# A helical minibinder against a pentapeptide repeat protein

A phenylalanine presented its aromatic ring from a loop of the target, a pentapeptide repeat-containing protein from Bacillota. Around it lay small hydrophobic residues, glycines and scattered charges, which an 81-residue minibinder met mainly with its second and third helices. All structures and binding effects described here came from computation, and none was measured.

Target sequence, possibly one domain of the protein: MIRIESHIEPTILDISSLVGAKLDNLYLHRAILIGQNLQNASLIKTDLRGAELDSANLSNTDLSESSLIVAFIENANLSNARLVNARLIGACLNNANLEYADLTGADIGGTNFKGAKLFGAKLLCHRINEAIFEGTYFDEYTKWPQEFDPISKGAILVDKKQINK

Starting binder: MSIEEMRERRKEQMERVRELLEEFPDESDRRLLKMLMQMLEQYERAEEQGASEETLQEIFEAYGDMMETMMKEIKERRERQ

In silico complex, binder last:
Amino acid sequence: MIRIESHIEPTILDISSLVGAKLDNLYLHRAILIGQNLQNASLIKTDLRGAELDSANLSNTDLSESSLIVAFIENANLSNARLVNARLIGACLNNANLEYADLTGADIGGTNFKGAKLFGAKLLCHRINEAIFEGTYFDEYTKWPQEFDPISKGAILVDKKQINK
Amino acid sequence: MSIEEMRERRKEQMERVRELLEEFPDESDRRLLKMLMQMLEQYERAEEQGASEETLQEIFEAYGDMMETMMKEIKERRERQ
């Protein structure tokens, strides 16, 4: 059994690990998941509003259609995560690893990406002009909406040729 | 709601939570206060970056939900003596 603590009430799951777990359609509002290993988990349509996910390993998760409104996701690993149609309004993704993450259709109004790594990520999402990209890193493989200029918003293009010659 | 009104309500929310946490200080309450201040800082940054009134309203309403549950959590925890 696993107990997920929350500022509201705990969630008890008849599972032995969060890794690869099926956590779809759960009420994890303000859940405390700091530093937890959730890699490969399915969190489709899960309510994670205000959840504490700082430093969590969320690599290869499916967070499609989840609510992460005002969630705390600083320093988290979201590499290869699916965030398709997720609600990230006001979420804090400072210094998060979003390499190859898919944010297609996500709502990122007011989302903070400062220090985040968007290498190869898909940012075909809603309200992108209202997100914070100052100090965010991206590369030539990052997919941006038509007519969005990340550099004008303070994002930093990283040239991989300068890393290893 | 105007941007000025949202700023004033944000200040009032912060002060209300601070008062609650200072009345019953323990380590869990300090963590909740830090989290609340982080949320309000994020709201300020979104506002500075030109977030729409709709976006700011959604963030503000989410803060209200979180503050309500924080106050309930604090009261329930402290009633266990």

In the starting model, binder M35, Q38, M39 and M66 surrounded that phenylalanine, target F72. Toward one end of the site, binder R31 engaged target H7 and E52. Toward the other, binder S52, T55 and E58 met target E130 and R127. Each step made several swaps in the incumbent, the best binder so far, and was compared with it.

## Step 1: Q38Y and T55H

This pair was predicted to bind far worse. Binder Q38 had touched target F72 and hydrogen-bonded to E74, while T55 had rested against target G109 and bonded to R127 and E130. The model could not place the variant reliably. A ring may have been too bulky at either position, and the starting design remained the incumbent.

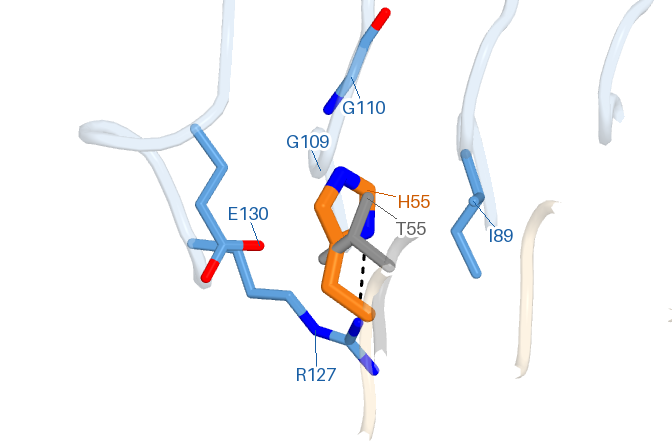
T55H near target G109, R127 and E130, with the old side chain gray, the new one orange and target residues blue. These views use one predicted model apiece and draw its polar contacts as dashes; only those that persist from model to model count as bonds in the text.

## Step 2: Q42E and E58D

These swaps were expected to reduce affinity and were dropped. Binder E42 kept glutamine's hydrogen bond to target N112. The shorter D58 kept the salt bridge to target R127 but no longer reached I89, and binder R31 lost its bond to target H7. Less hydrophobic contact or the added charge at 42 could have been responsible.

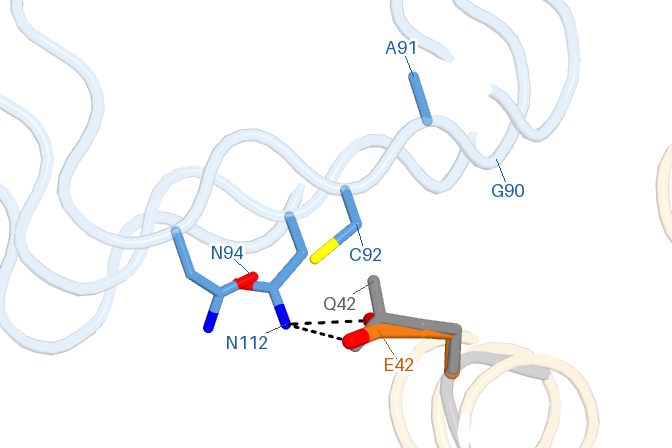
Q42E near target G90, C92 and N112.

## Step 3: R31Y and E73D

Predicted binding was essentially unchanged, so the incumbent stayed. Binder Y31 gave up arginine's bond to target H7 and salt bridge to E52, instead lying against E52 and hydrogen-bonding to it. A neutral donor apparently sufficed. Binder position 73 went from grazing target H7 and R30 to making no lasting contact.

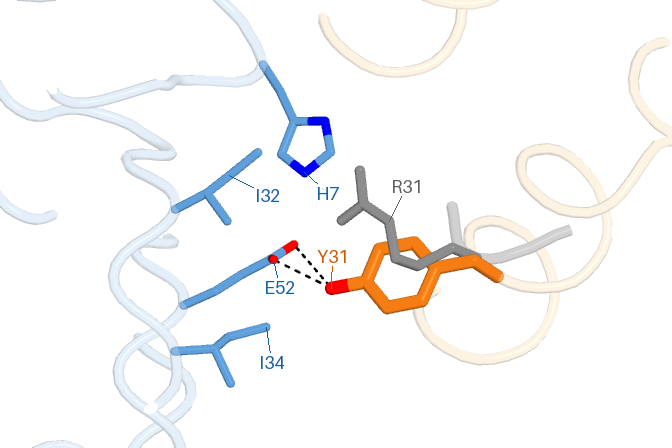
R31Y near target H7, I34 and E52.

## Step 4: T55R, I59E and M66Q

By the model, this variant was much less likely to bind, and it was discarded without a dependable placement. Binder T55 had lain against target G109, I59 against G90, and M66 against R30, G50 and F72. Long, charged side chains plausibly fitted poorly against the glycines, though no swap could be blamed individually.

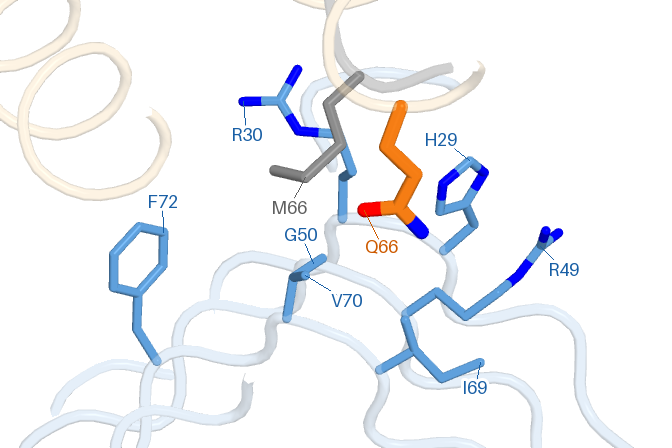
M66Q near target R30, G50 and F72.

## Step 5: A46G, S52N and T55A

A large predicted loss ruled out this set. Binder S52 and T55 had both hydrogen-bonded to target E130, and A46 had skimmed target G110 and I132. None of their replacements held a contact, and the binder moved, with its R31 trading target E52 for D54. The two hydroxyls had probably anchored this end, although glycine may also have loosened helix 2.

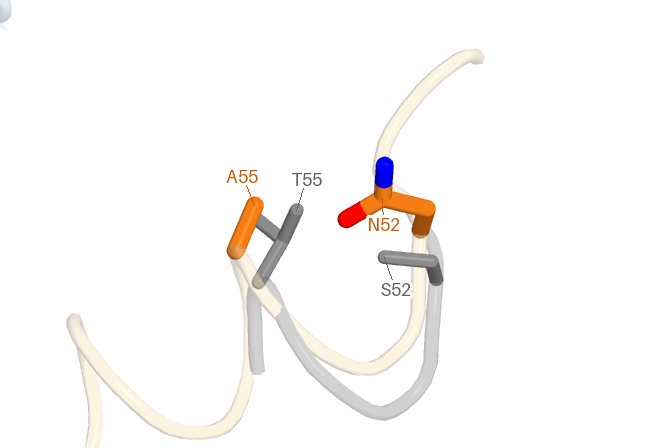
T55A and S52N, with the old binder overlaid on the new pose and no target residue near enough to draw.

## Step 6: Q42W, R45F and D65F

The aromatic trio was predicted to bind worse and was not kept. Binder W42 exchanged the bond to target N112 for contact with G90 and G110, including a backbone hydrogen bond. Binder F45 and F65, at previously little-used positions, reached target I132 and the I8/H29 pair, respectively. Binder R31 lost target H7. The added contacts evidently did not compensate for what was given up.

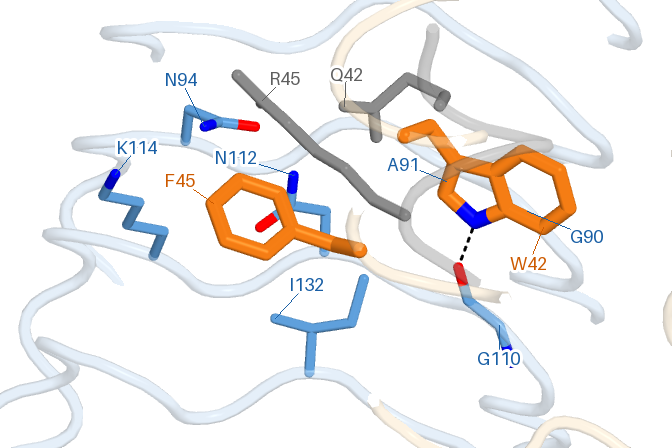
Q42W and R45F near target G90, G110, N112 and I132.

## Step 7: R31H, I59V and A62Q

Expected affinity stayed about level, leaving the incumbent in place. Binder H31 replaced the salt bridge to target E52 with a hydrogen bond and let go of H7. The smaller V59 only brushed target G90 and I89, whereas Q62 added target I69 to alanine's contact with V70. Small gains and losses may have cancelled.

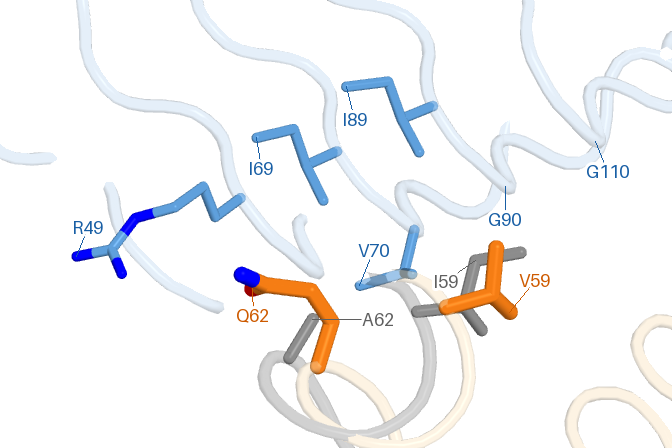
A62Q and I59V near target I69, V70, I89 and G90.

## Step 8: Q42F, A46P and Y63F

These swaps were expected to reduce affinity sharply and were rejected. Binder F42 left target N112 for I132, P46 made no persistent contact, and F63 touched target V70 as tyrosine had. Binder M39 and Q49 lost target F72 and I132, respectively. Proline lacks the backbone NH a helix needs, so it may have distorted helix 2.

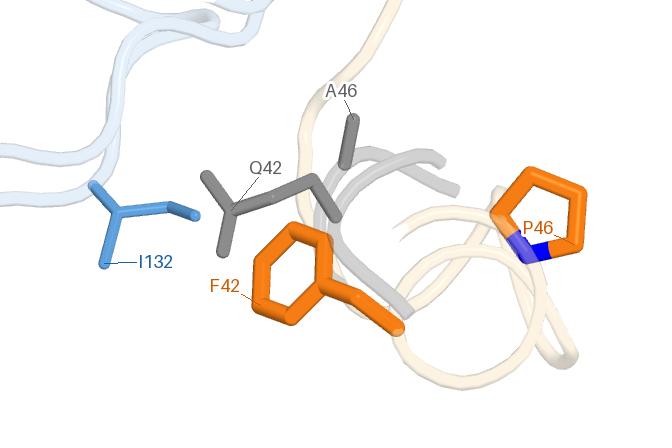
Q42F and A46P near target I132, with the old binder overlaid on the new pose.

## Step 9: Q38N and E54R

The model found this pair about as likely to bind as the incumbent, which remained. The shorter binder N38 lost the bond to target E74 and scarcely reached F72. Binder R54 put a positive charge near target R127, which glutamate had only skimmed. Both changes looked unfavorable, so these positions were probably forgiving.

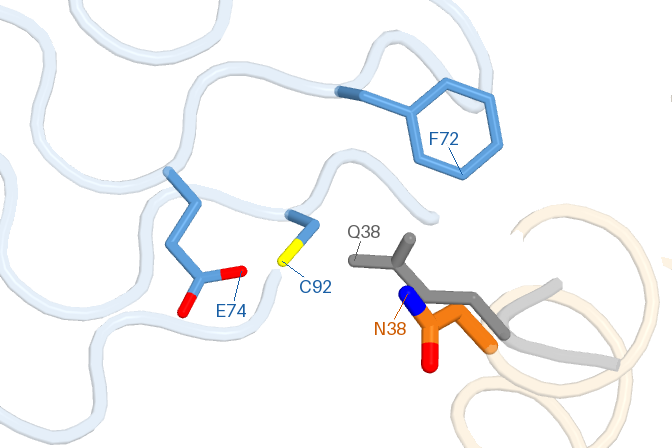
Q38N near target F72, E74 and C92.

## Step 10: Q42F, M66S and E73L

This combination was predicted to bind much worse and was set aside. Binder F42 lay against target G90, A91 and N112 but could offer no side-chain hydrogen bond. Binder S66 gave up methionine's contacts with target G50 and F72, only grazing H29 and R30, and L73 remained peripheral. Binder T69 also lost its bond to target R30, suggesting a looser hold on that region.

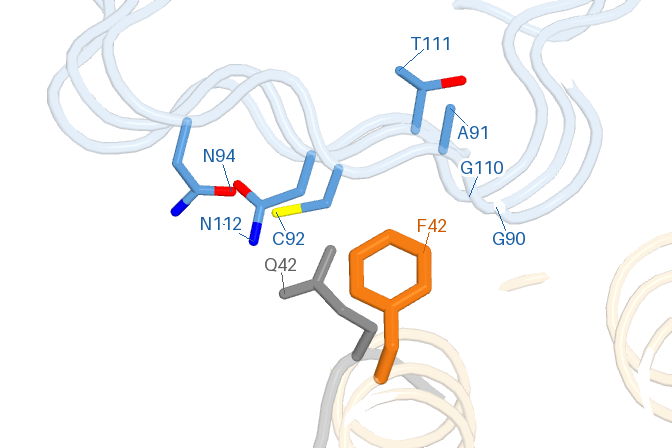
Q42F near target G90, A91 and N112.

## Step 11: R31Y, E54N and E58A

The result was a large predicted loss, and the incumbent stood. Binder Y31 again bonded to target E52, also touching I34, and N54 stayed marginal to target R127. Binder A58 lost the salt bridge to target R127 and most contact with I89. Since R31Y and another swap at 54 had been tolerated, shortening residue 58 was the likeliest cause.

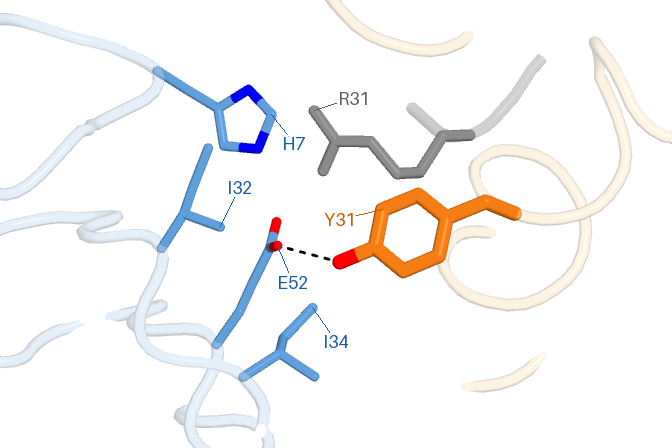
R31Y beside target H7, I34 and E52.

## Step 12: M39N and Q49H

This pair was predicted to bind better and became the incumbent. Binder N39 kept methionine's contact with target F72 and added a hydrogen bond to R30, whose guanidinium group suits an amide oxygen. Binder H49 lay against target I132, as glutamine had. Elsewhere, binder M70 gained target H7 as R31 lost it, and binder Y63 left target V70. The bond to R30 was a plausible source of the gain, but neither swap was tested alone.

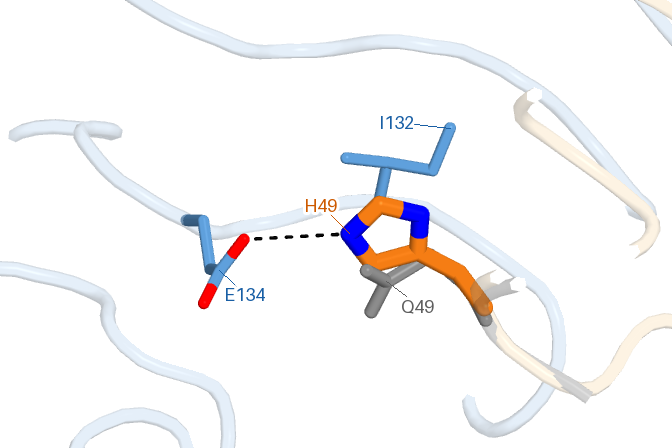
Q49H near target I132 and E134.

## Step 13: R31K and S52R

The variant was less likely to bind, by the model, and was not retained. Binder K31 failed to keep arginine's salt bridge to target E52. Binder R52 kept the backbone bond to target E130 and replaced serine's side-chain bond with a salt bridge, but binder N39 lost target R30. The new charge pair apparently could not offset those losses.

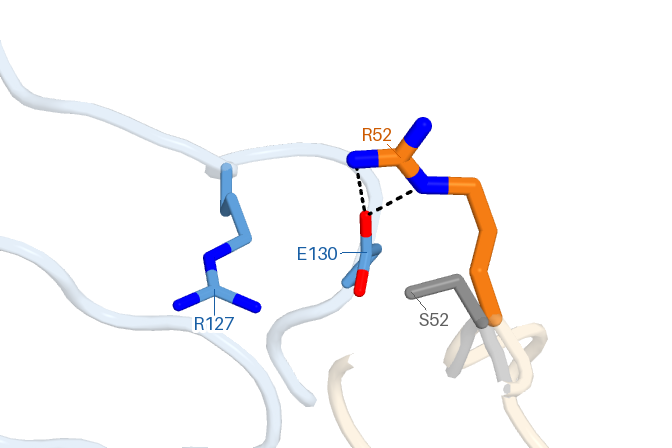
S52R near target R127 and E130.

## Step 14: N39D and A62S

A predicted loss kept these swaps out. Binder D39 turned the hydrogen bond with target R30 into a salt bridge and still touched F72, while S62 touched target V70 as alanine had. Binder Q42 moved its backbone partner from target G110 to G90. Stripping water from a carboxylate or hydroxyl beside these hydrophobic residues may have cost more than the bridge returned.

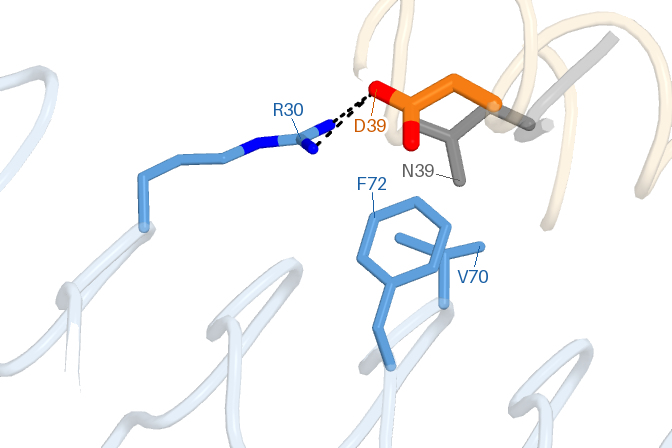
N39D near target R30, V70 and F72.

## Step 15: Q42E and H49K

This pair was expected to reduce affinity greatly and was discarded. Binder E42 kept the bond to target N112 but lost C92 and the G110 backbone, perhaps because glutamate lacks glutamine's donor group. Binder K49 left target I132 for a salt bridge with E134. The binder settled differently, and its N39 released target R30.

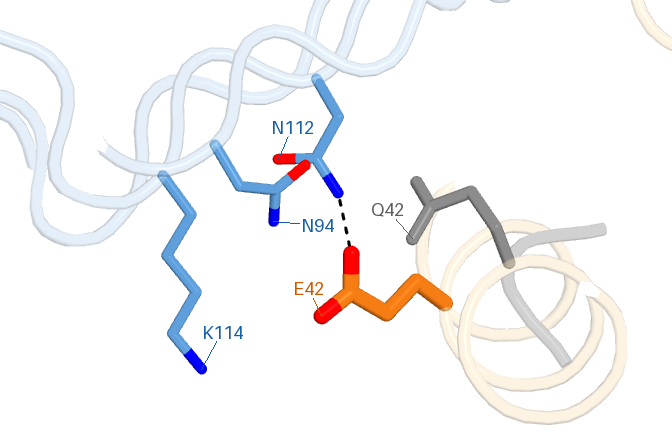
Q42E near target N94, N112 and K114, with the old binder overlaid on the new pose.

## Step 16: A51K, S52A and E58R

Predicted binding was far worse, with no trustworthy placement, and the incumbent held. Binder A51 had been marginal to target E130, S52 had bonded to it, and E58 had engaged target I89 and R127. Removing the serine hydroxyl may have weakened that anchor, although either large new side chain could also have interfered.

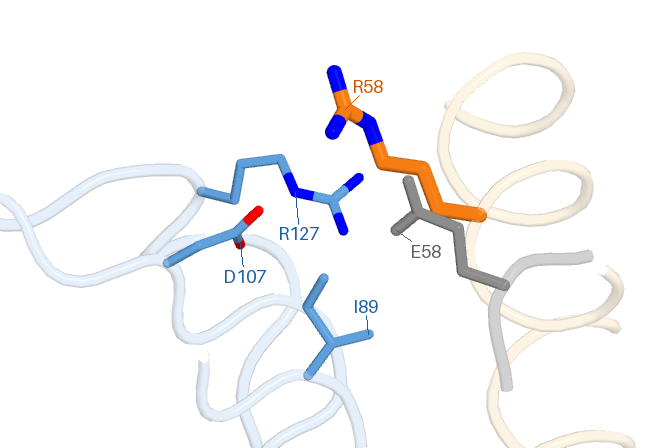
E58R near target I89, D107 and R127.

## Step 17: H49D and A51R

The model judged this variant much less likely to bind, so it was dropped. Binder R51 reached further than alanine and bonded to the backbone of target E130, but D49 lost histidine's contact with target I132. The binder was repositioned, losing its bonds to target R30 and G110. Aspartate probably suited neither hydrophobic I132 nor the acidic E134 nearby.

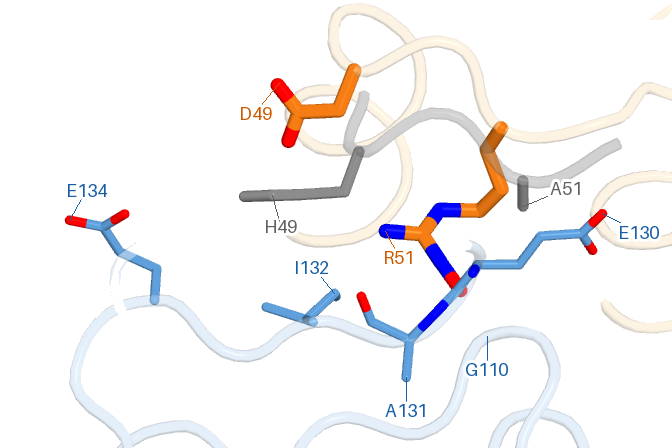
A51R and H49D near target E130, I132 and E134.

## Step 18: R31H, E58K and M66Q

Together these swaps were expected to enhance affinity, and they were carried forward. Binder H31 lay against target E52, with a hydrogen bond replacing the salt bridge. Binder K58 gave up the bridge to target R127 but kept I89, and Q66 moved from target I8 and R30 to H29. Binder Q42 left the target G110 backbone for that of V70 and gained F72, which binder N39 lost.

The gain may have come from this rearrangement, but no single swap could be credited. It did suggest that the salt bridge at 58 was dispensable, and that M66Q alone had not caused the loss in step 4.

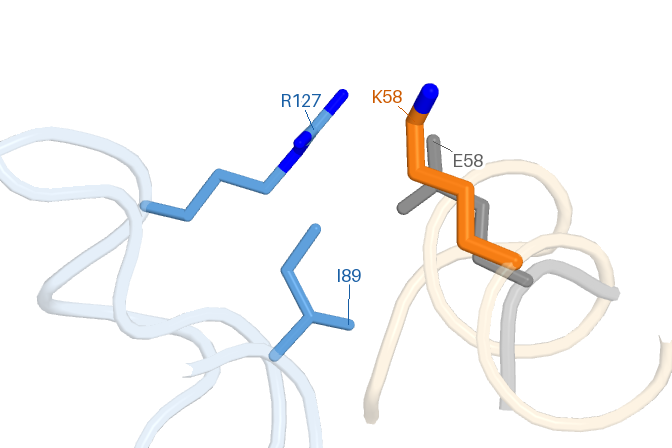
E58K near target I89 and R127.

## The resulting design

The best design overall came from step 18 and carried R31H, M39N, Q49H, E58K and M66Q. It was predicted to bind far better than the start, with a confidently modelled interface in which binder E54 now formed a salt bridge with target R127.

Final binder: MSIEEMRERRKEQMERVRELLEEFPDESDRHLLKMLMQNLEQYERAEEHGASEETLQKIFEAYGDQMETMMKEIKERRERQ

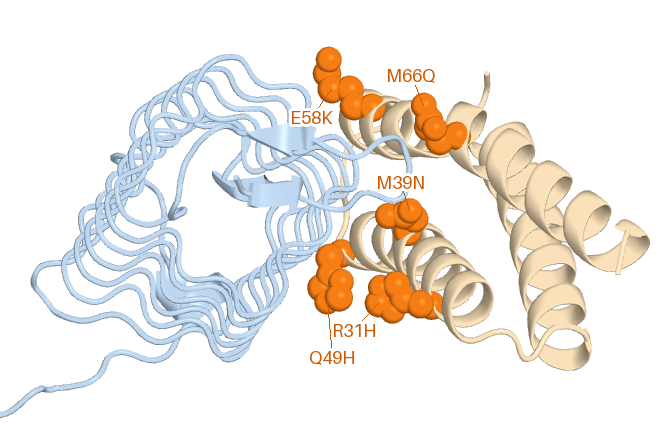
The final complex, with the target pale blue, the binder pale orange and side chains changed from the start as orange spheres.

## What this target wanted from a binder

Because swaps came in groups, these preferences remained inferences. The predictions favored small hydroxyl side chains at binder positions 52 and 55, both bonded to target E130. They also favored glutamine at 42, a neutral amide that could bond to the target's loop backbone. Every variant that replaced one of these three was predicted to bind worse.

In the favored design, binder M35 and Q38 covered target F72, I59 and A62 met the patch around target V70, and L32 and M70 met target H7. Asparagine at 39 suited target R30, while histidines at 31 and 49 suited target E52 and I132. Position 58 seemed to need enough length to reach target I89, with glutamate or lysine serving, though the arginine variant fared poorly. Methionine or glutamine could serve at 66.

The predictions disfavored variants with acids at 39, 42 or 49, aromatic rings at 42, short side chains at 58 or 66, or glycine or proline at 46 in helix 2. An extra salt bridge was no assurance of a predicted gain, particularly when established hydrogen bonds were lost along the way.